# Mutational analysis of a minibinder against a Fur family regulator

The target was a bacterial ferric uptake regulator of the Fur family, whose members are metal-sensing transcription factors.

Target sequence: MRKEYSTKSRKIILEYMENNKDKHFTAADINDYLSKNNISINLATVYRNLDKYTEEGLLMKYKSLDGKSFLYQFINKDSKCFNHLHMQCKNCGKIIHMECDFMEDISTHLYNHHGFKLSCDGSVLMGICKECERNL

The site comprised a helical surface rich in arginine and lysine, with adjoining loops and strands. The binder, an 81-residue miniprotein, approached it with its second, third and fourth helices.

Starting binder sequence: GPDREFDRELRRVLARARREAERERDRGGDPDEPLDENFDELVEYFRRLFDESLTLEEAREYPPYQRATRAFQDLQDEFDQ

The predicted pose of the binder on its target:
């Protein structure tokens, strides 16, 4: 069929995302994958697809510490991580997912004591991780 | 200014992209191909007009770039319907 032999940027990028859904990745990571597999897709097209999938709710997007790039992660609706807070270390940039038993307690406290209903989508708590604090 | 000049070029490129995508679809091809090609070309025009030293990460922060991204996403959605 006429479409069987054309390279589809959207399909290739989506397949990368699905094969890496338990990880964070960057547009550069996808670009490296494309290069290693001799696939010709421009970086601008990679970004446009990532932006589309983020808008559609398939990806979460986080800004890197230096503000120069974004980290992406596939949203797994079957995971306890869905609708949770993220923490980013201001020193090393690592992302920590808040999945602990206290998530309900945090939400309840904010609502009952401060009148604030927490939205976990895209929220990032900025701080310093334990490892970086020890090495200060 | 460069924002209005870019928006003018965006309109021209969108019209061309739509026509090429319609032609590609009508012949059983993939309309994404002309969309991707025209978008990539428009991004190079953006750099020439604003600042050739911009990384894509920097360029993507500009409102005219964001308008172009939105417009091409909308156009792509039209062909998905």
């Amino acid at each position: 069929m006429r479409k069987e032999y054309s390279t589809k940027s959207r399909k290739i990028i989506l397949e990368y995302m699905e094969n890496n859904k338990d990880k964070h990745f960057t547009a550069a990571d996808i670009n490296d994958y494309l290069s290693k597999n001799n696939i010709s897709i421009n970086l601008a097209t990679v970004y446009r697809n990532l932006d589309k999938y983020t808008e559609e709710g398939l990806l979460m997007k986080y800004k890197s510490l230096d503000g120069k790039s974004f980290l992406y992660q596939f949203i797994n609706k079957d995971s306890k991580c869905f609708n949770h807070l993220h923490m980013q270390c201001k020193n090393c940039g690592k992302i920590i997912h808040m999945e602990c038993d206290f998530m309900e307690d945090i939400s309840t406290h904010l609502y009952n004591h401060h009148g604030f209903k927490l939205s976990c989508d895209g929220s990032v708590l900025m701080g310093i991780c334990k490892e970086c604090e020890r090495n200060l | 200014g460069p924002d209005r000049e870019f928006d003018r070029e965006l309109r021209r490129v969108l019209a061309r992209a739509r026509r090429e995508a319609e032609r590609e679809r009508d012949r059983g091809g993939d309309p994404d191909e002309p969309l991707d090609e025209n978008f990539d070309e428009l991004v190079e025009y953006f750099r020439r007009l604003f600042d050739e030293s911009l990384t894509l990460e920097e360029a993507r922060e500009y409102p005219p770039y964001q308008r172009a991204t939105r417009a091409f996403q909308d156009l792509q959605d039209e062909f998905d319907q």

All structures and binding outcomes were computed, not measured. Each trial mutated the best design so far, called the template, and was compared with it. Residues belong to the binder unless assigned to the target.

## Helices 2 to 4 and their target partners

Trial 1 combined Thr69Trp, Phe72Asp and Asp77Gln, and was predicted to be severely damaging. No reliable complex emerged. In helix 4, Thr69 and Phe72 had only grazed target Arg48, while Asp77 had formed a salt bridge with target Lys52. Neutralizing that charge, adding bulk or losing the aromatic ring could each have contributed.

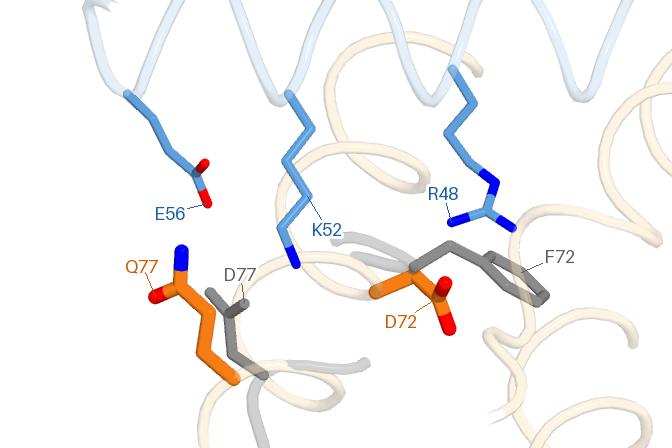
Asp77Gln and Phe72Asp overlaid on the template complex near target Arg48, Lys52 and Glu56, with old side chains gray, new ones orange and target residues blue. In every panel, a dashed line is a polar contact in that particular model; the text counts only contacts that most of the models share.

With Glu57Arg and Tyr65Phe in trial 2, computed binding fell steeply, and the binder could not be placed with confidence. Glu57, in helix 3, had hydrogen-bonded to target Tyr47 and rested against target Ser69, whereas Tyr65 had just brushed target Ala44. Arginine cannot replace a carboxylate as a hydrogen-bond acceptor, a plausible cause.

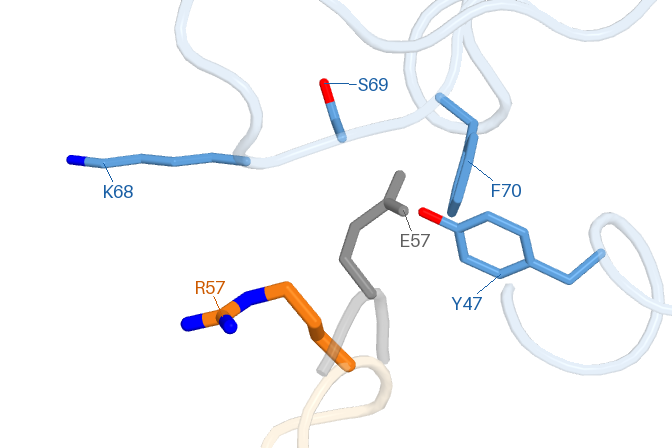
Glu57Arg beside target Tyr47, Lys68, Ser69 and Phe70.

Asp40Tyr, Glu57Val and Gln76Ala made trial 3 a much poorer predicted binder, with no dependable docking. Asp40, in helix 2, had hydrogen-bonded to target Asn42 and Thr45, and Gln76 had lain against target Arg10. Valine also ruled out the bond from position 57, so several losses may have compounded.

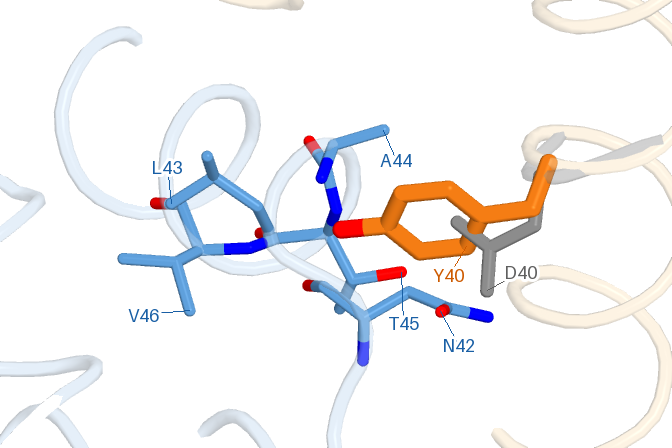
Asp40Tyr overlaid on the template complex near target Asn42, Ala44 and Thr45.

In trial 4, Asp32Gly, Glu57Tyr and Phe72Trp gave far lower predicted affinity and an uncertain arrangement. Glycine removed the carboxylate that had paired with target Arg10, while large rings at positions 57 and 72 may have fitted poorly beside target Tyr47 and Arg48, respectively.

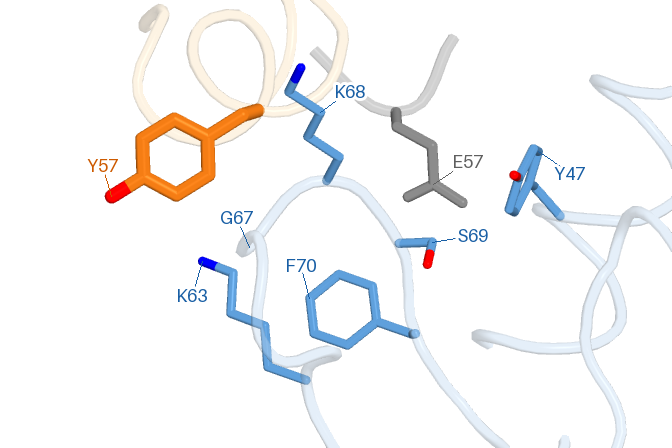
Glu57Tyr overlaid on the template complex near target Tyr47, Lys68, Ser69 and Phe70.

## The Arg48 face and the binder's periphery

Trial 5 introduced Ala15Asp, Arg47Gly and Gln73Asn, which together were predicted to boost binding and formed the new template. Gln73 had rested against target Lys52; the shorter asparagine kept that contact and added packing and a hydrogen bond with target Arg48. Thr69 and Gln76 also engaged that arginine. Positions 15 and 47 made no persistent contact, so Asn73 was the likeliest contributor, although it was not tested alone.

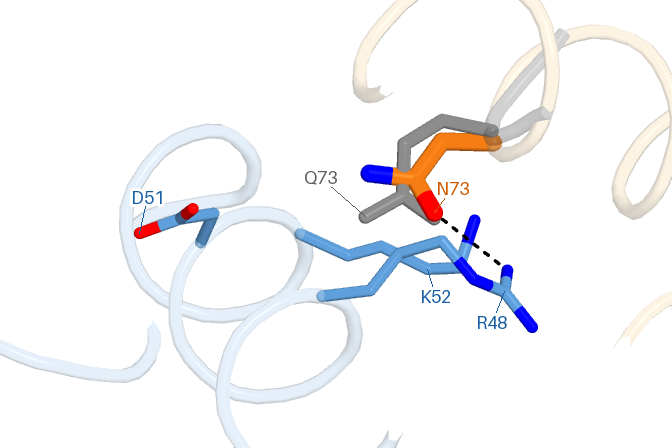
Gln73Asn beside target Arg48, Asp51 and Lys52.

Asp30Gly, Glu33Arg and Asn38Ala followed in trial 6; computed binding went up, and all three were carried forward. Loop residue 30 lost its contact with target Thr7, and none of the new residues steadily touched the target. The binder shifted, bringing Pro31 against target Thr7 and letting Asp32 hydrogen-bond to the side chain and backbone of target Ser9. Salt bridges from Asp32 and Asp36 and one Asp40 hydrogen bond were lost. The benefit was presumably indirect, perhaps from a flexible glycine ahead of helix 2.

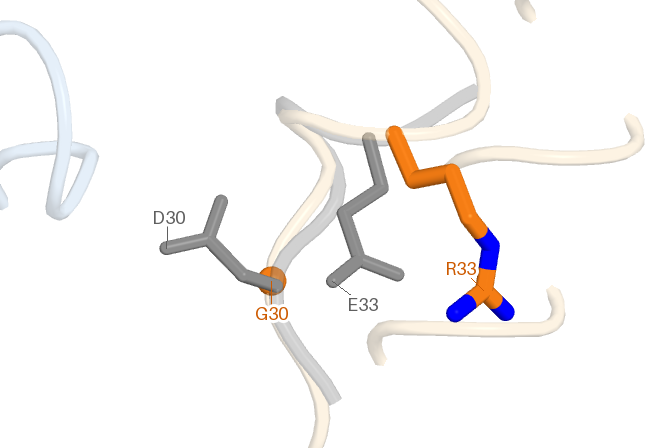
Asp30Gly and Glu33Arg, with the previous binder overlaid on the new arrangement and no target residue near enough to draw.

## The Tyr47 patch and the amino-terminal loop

Phe39His, Arg60Gln and Glu78Arg, in trial 7, were predicted to diminish binding. His39 kept the contacts with target Ala44 and Arg48 and added a hydrogen bond to the latter. Arg60 had lain against target Tyr47, formed a salt bridge with target Asp51 and hydrogen-bonded to target Tyr72; glutamine reached target Lys61 and Phe70 instead. Position 78 made no steady contact. The new polar bonds may have been poor compensation for two residues with less hydrophobic surface.

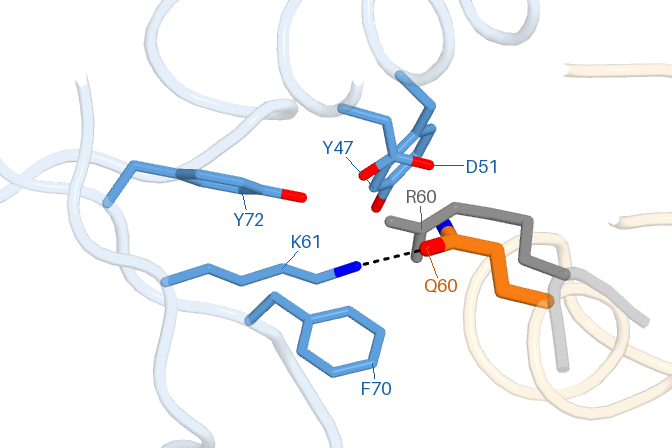
Arg60Gln among target Tyr47, Asp51, Lys61, Phe70 and Tyr72.

Predicted affinity was lower in trial 8, which carried Pro2Leu, Asp32Glu and Asn73Asp. Glu32 retained the hydrogen bonds to target Lys8 and Ser9, and position 2 stayed clear of the target. Asp73 gained salt bridges with target Arg10 and Arg48 but lost the bond to the latter's backbone, probably because a carboxylate cannot donate a hydrogen bond as an amide can. The contacts did not clearly explain the decline.

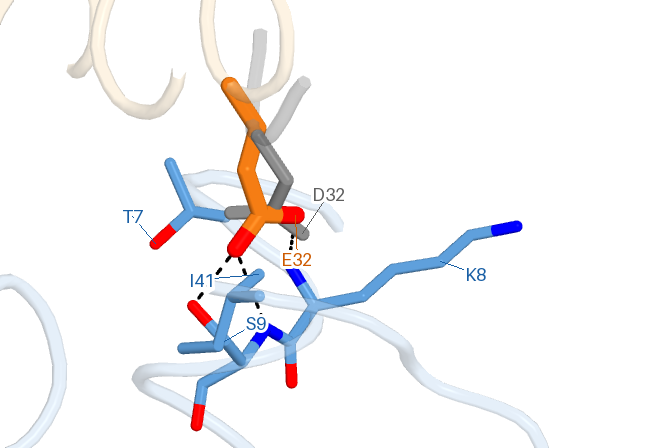
Asp32Glu beside target Thr7, Lys8, Ser9 and Ile41.

Trial 9, Thr69Ser with Asp80Glu, was predicted to be tolerated, with no clear gain, and the template was retained. Serine still touched target Arg48, and glutamate preserved the salt bridge with target Arg10 and the bond to the backbone of target Thr7. Keeping a small residue and an acid apparently sufficed.

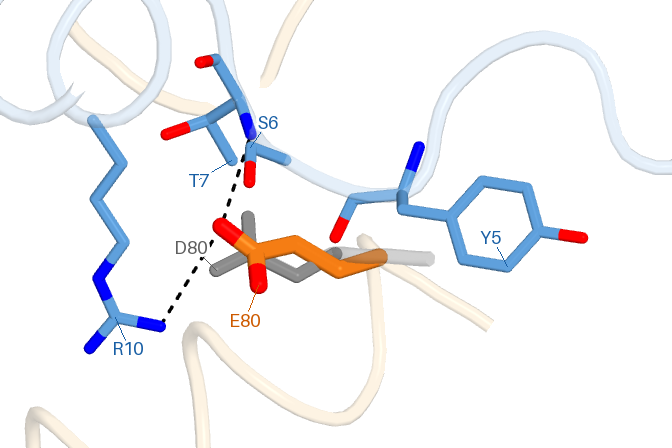
Asp80Glu beside target Tyr5, Ser6, Thr7 and Arg10.

Asp32Glu, Asp40Glu and Arg60Leu left computed binding essentially unchanged in trial 10 and were not adopted. Leu60 gave up arginine's polar bonds but lay against target Tyr47 and Phe70, a natural setting for a hydrophobic residue. As the binder shifted, Glu32 traded its loop hydrogen bonds for contact with target Arg10, Glu40 bonded to target Thr45, and Asp36 paired with target Arg10 and Arg48. Gains and losses seemed to cancel.

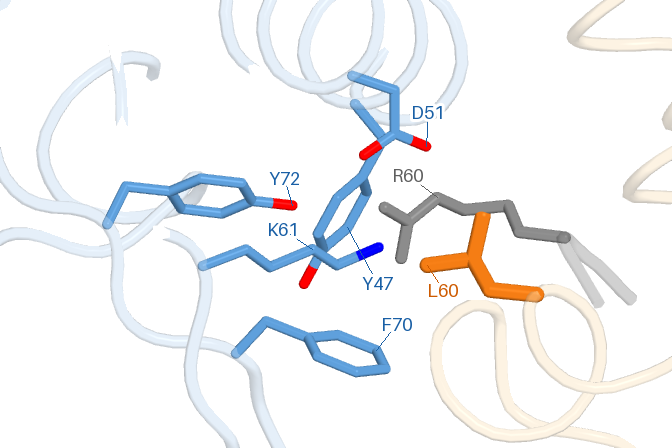
Arg60Leu among target Tyr47, Asp51, Lys61, Phe70 and Tyr72.

## Around Arg10 and Arg48

Trial 11 brought together Asn73Asp, Gln76Trp and Asp80Gln and was predicted to diminish binding sharply, leaving no credible complex. Asn73 had hydrogen-bonded to target Arg10 and Arg48, Gln76 to target Thr7 and Arg48, and Asp80 had formed a salt bridge with target Arg10. A bulky indole and relocated charge probably disrupted this polar network.

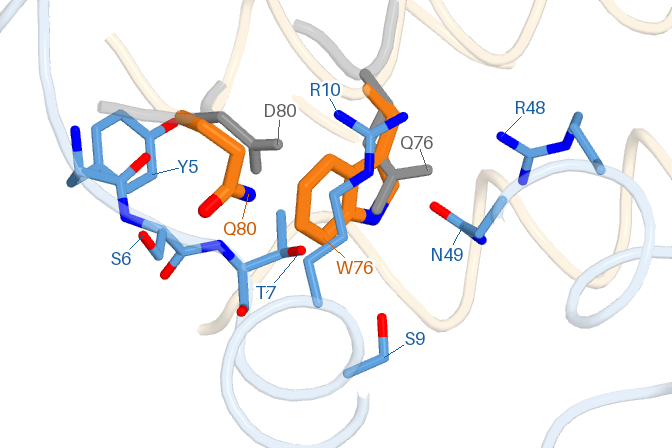
Gln76Trp and Asp80Gln overlaid on the template complex near target Thr7, Arg10 and Arg48.

The Asp32His and Thr69Tyr variant of trial 12 was a far poorer predicted binder. His32 exchanged the bonds to target Lys8 and Ser9 for one to target Arg10. Tyr69 extended beyond target Arg48 to target Asp51, Lys52 and Glu55, and the binder moved. These extra contacts may not have offset the loss of aspartate's hold on the loop.

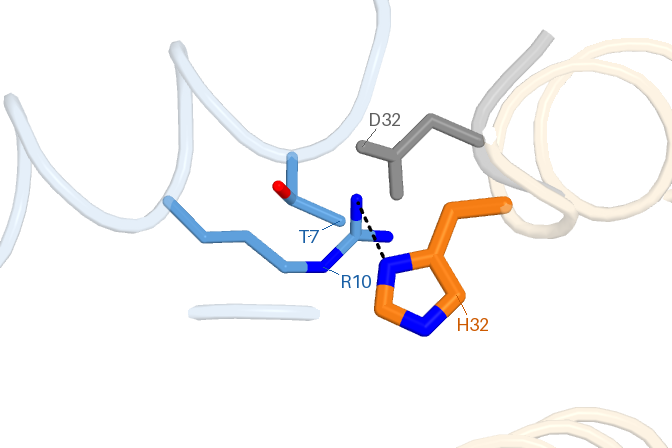
Asp32His near target Thr7 and Arg10, with the previous binder overlaid on the new arrangement.

In trial 13, Arg11Glu and Leu35Ile were predicted to be advantageous and entered the template. Position 11 made no lasting contact, and isoleucine, like leucine, only skimmed target Arg48. Nearby, Asp32 settled against target Thr7 and Lys8, and Asp36 gained a hydrogen bond to target Ser9, while a few other contacts lapsed. Subtle repacking of helix 2 or a more negative charge facing a basic site might account for the gain.

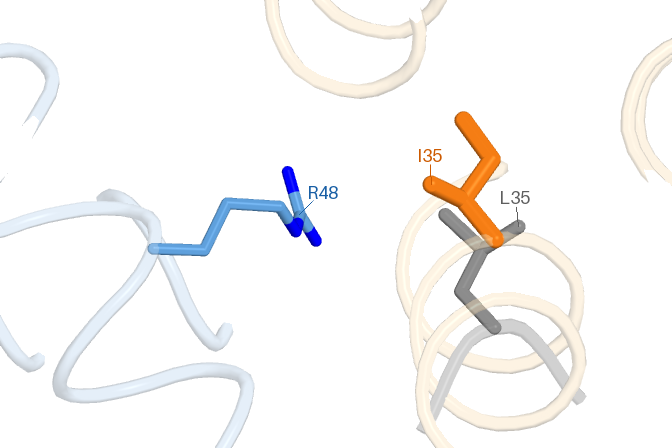
Leu35Ile beside target Arg48.

## Helix 3 and the flanking helices

Computed binding dropped heavily with Glu24Ile, Glu57Tyr and Phe72Tyr in trial 14, and no trustworthy placement was found. Glu24 had been outside the interface, while Phe72 had rested against target Arg48. Losing the Glu57 carboxylate beside target Tyr47 was again a suspect, although position 72 had also changed in trial 4.

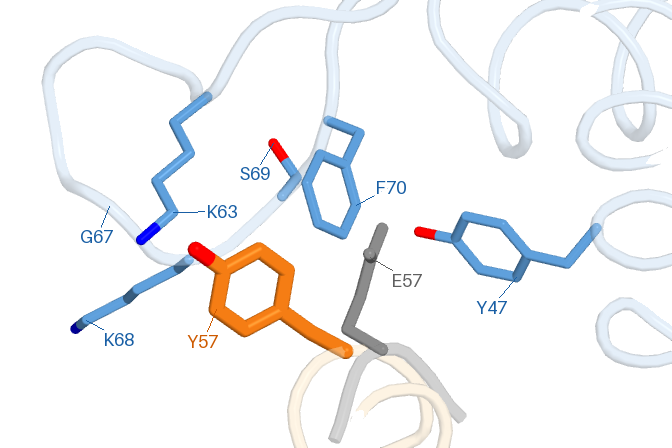
Glu57Tyr beside target Tyr47, Lys68, Ser69 and Phe70.

Trial 15 tested Glu61Arg, Asp77Lys and Asp80His; predicted affinity was much lower and the complex was poorly defined. Glu61 had scarcely reached target Phe70, but both aspartates had formed salt bridges with target Arg10, and Asp77 with target Lys52 too. Replacing that attraction with repulsion probably outweighed any relief of the like-charge pairing between Asp77 and target Glu56.

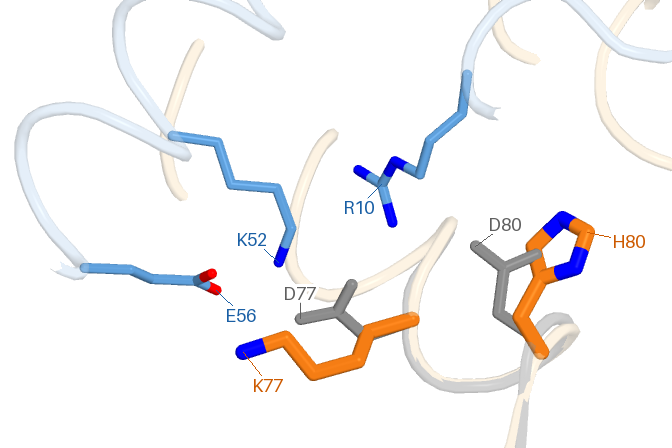
Asp77Lys and Asp80His overlaid on the template complex near target Arg10, Lys52 and Glu56.

Pro2Arg and Glu58Asp, in trial 16, were predicted to be neutral and were not kept. Neither position, in helices 1 and 3 respectively, contacted the target consistently before or after, which fitted the lack of effect.

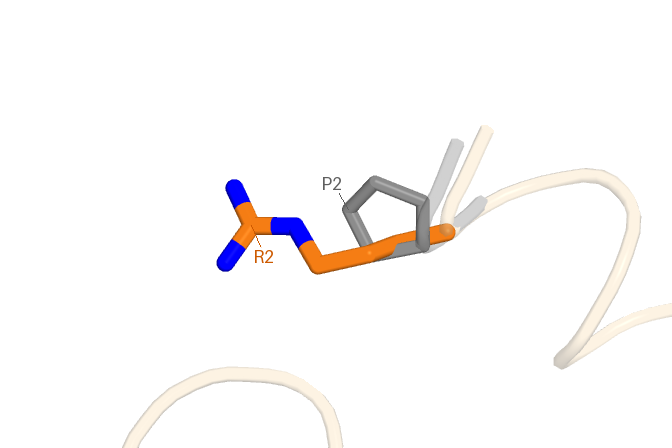
Pro2Arg, with no target residue near enough to draw.

Leu56Ile and Glu57Gln, in trial 17, were predicted to be strongly damaging. Ile56 preserved the contacts with target Leu43, Ala44 and Tyr47. Gln57 still hydrogen-bonded to target Tyr47 and added a bond to the backbone of target Lys68, but no longer rested against target Tyr47 or Ser69. These modest changes did not explain so large a drop; the missing charge or isoleucine's branching within a helix may have mattered.

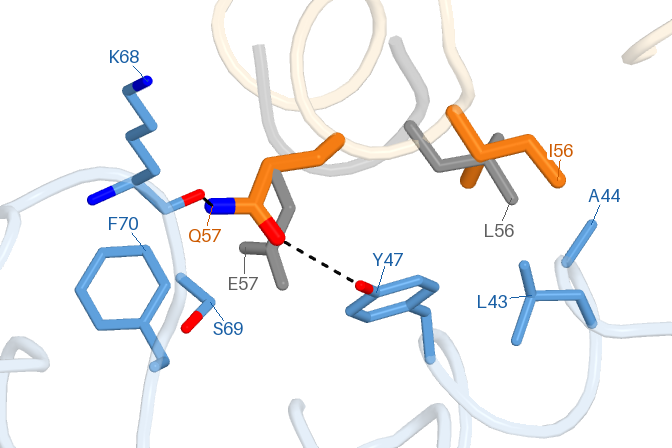
Glu57Gln and Leu56Ile near target Leu43, Ala44, Tyr47, Lys68 and Ser69.

Trial 18 combined Asp32Glu with the reversions Ile35Leu and Asn73Gln, and computed binding went down markedly, with no reliable binding mode. Asp32 had bonded to the backbone of target Ser9 and Arg10, and Asn73 to target Arg10 and Arg48. Each new residue had appeared in a variant that docked, so the combination, which lengthened both polar side chains, may have been at fault.

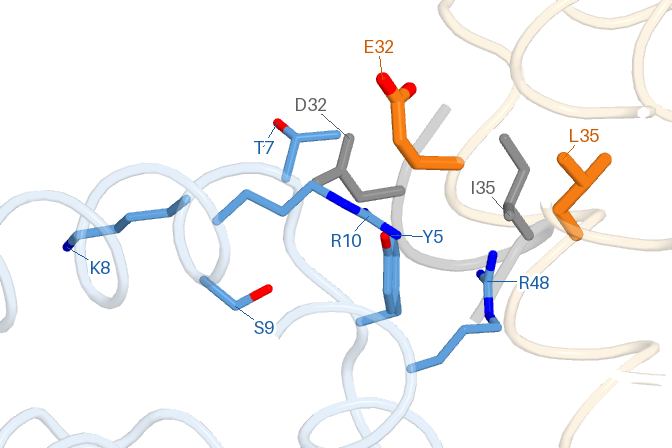
Asp32Glu and Ile35Leu near target Thr7, Lys8, Ser9, Arg10 and Arg48.

## What the predictions favor at this site

The best design came from trial 13 and carried Arg11Glu, Ala15Asp, Asp30Gly, Glu33Arg, Leu35Ile, Asn38Ala, Arg47Gly and Gln73Asn. It was a far better predicted binder than the starting design, with a confidently modelled interface.

Final binder sequence: GPDREFDRELERVLDRARREAERERDRGGGPDRPIDEAFDELVEYFGRLFDESLTLEEAREYPPYQRATRAFNDLQDEFDQ

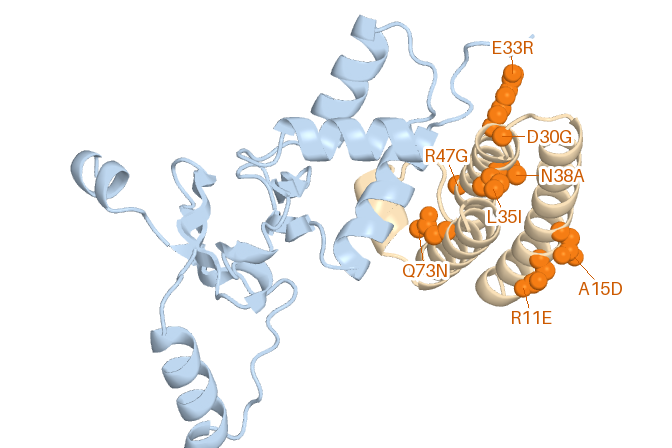
The final complex, with the target pale blue, the binder pale orange and side chains that differ from the start as orange spheres.

Because mutations were always grouped, preferences at single positions remain inferences. The predictions favored a polar network around target Arg10, Arg48 and Lys52: short Asn73 and Gln76 for hydrogen bonds, and acids at 36, 77 and 80 for salt bridges. Aspartate was preferred at 32, against the backbone of target Ser9 and Arg10, while either acid served at 40 and 80.

Phe39 and Leu56 supplied hydrophobic contact around target Ala44, and Arg70 paired with target Glu55. Beside target Tyr47, the predictions favored Glu57, with arginine or possibly leucine at 60. Changes to avoid were any replacement of Glu57, loss of the acids at 77 and 80, large aromatics at 40, 69 or 76, and substitution of Phe72, since every variant carrying one had much lower predicted affinity.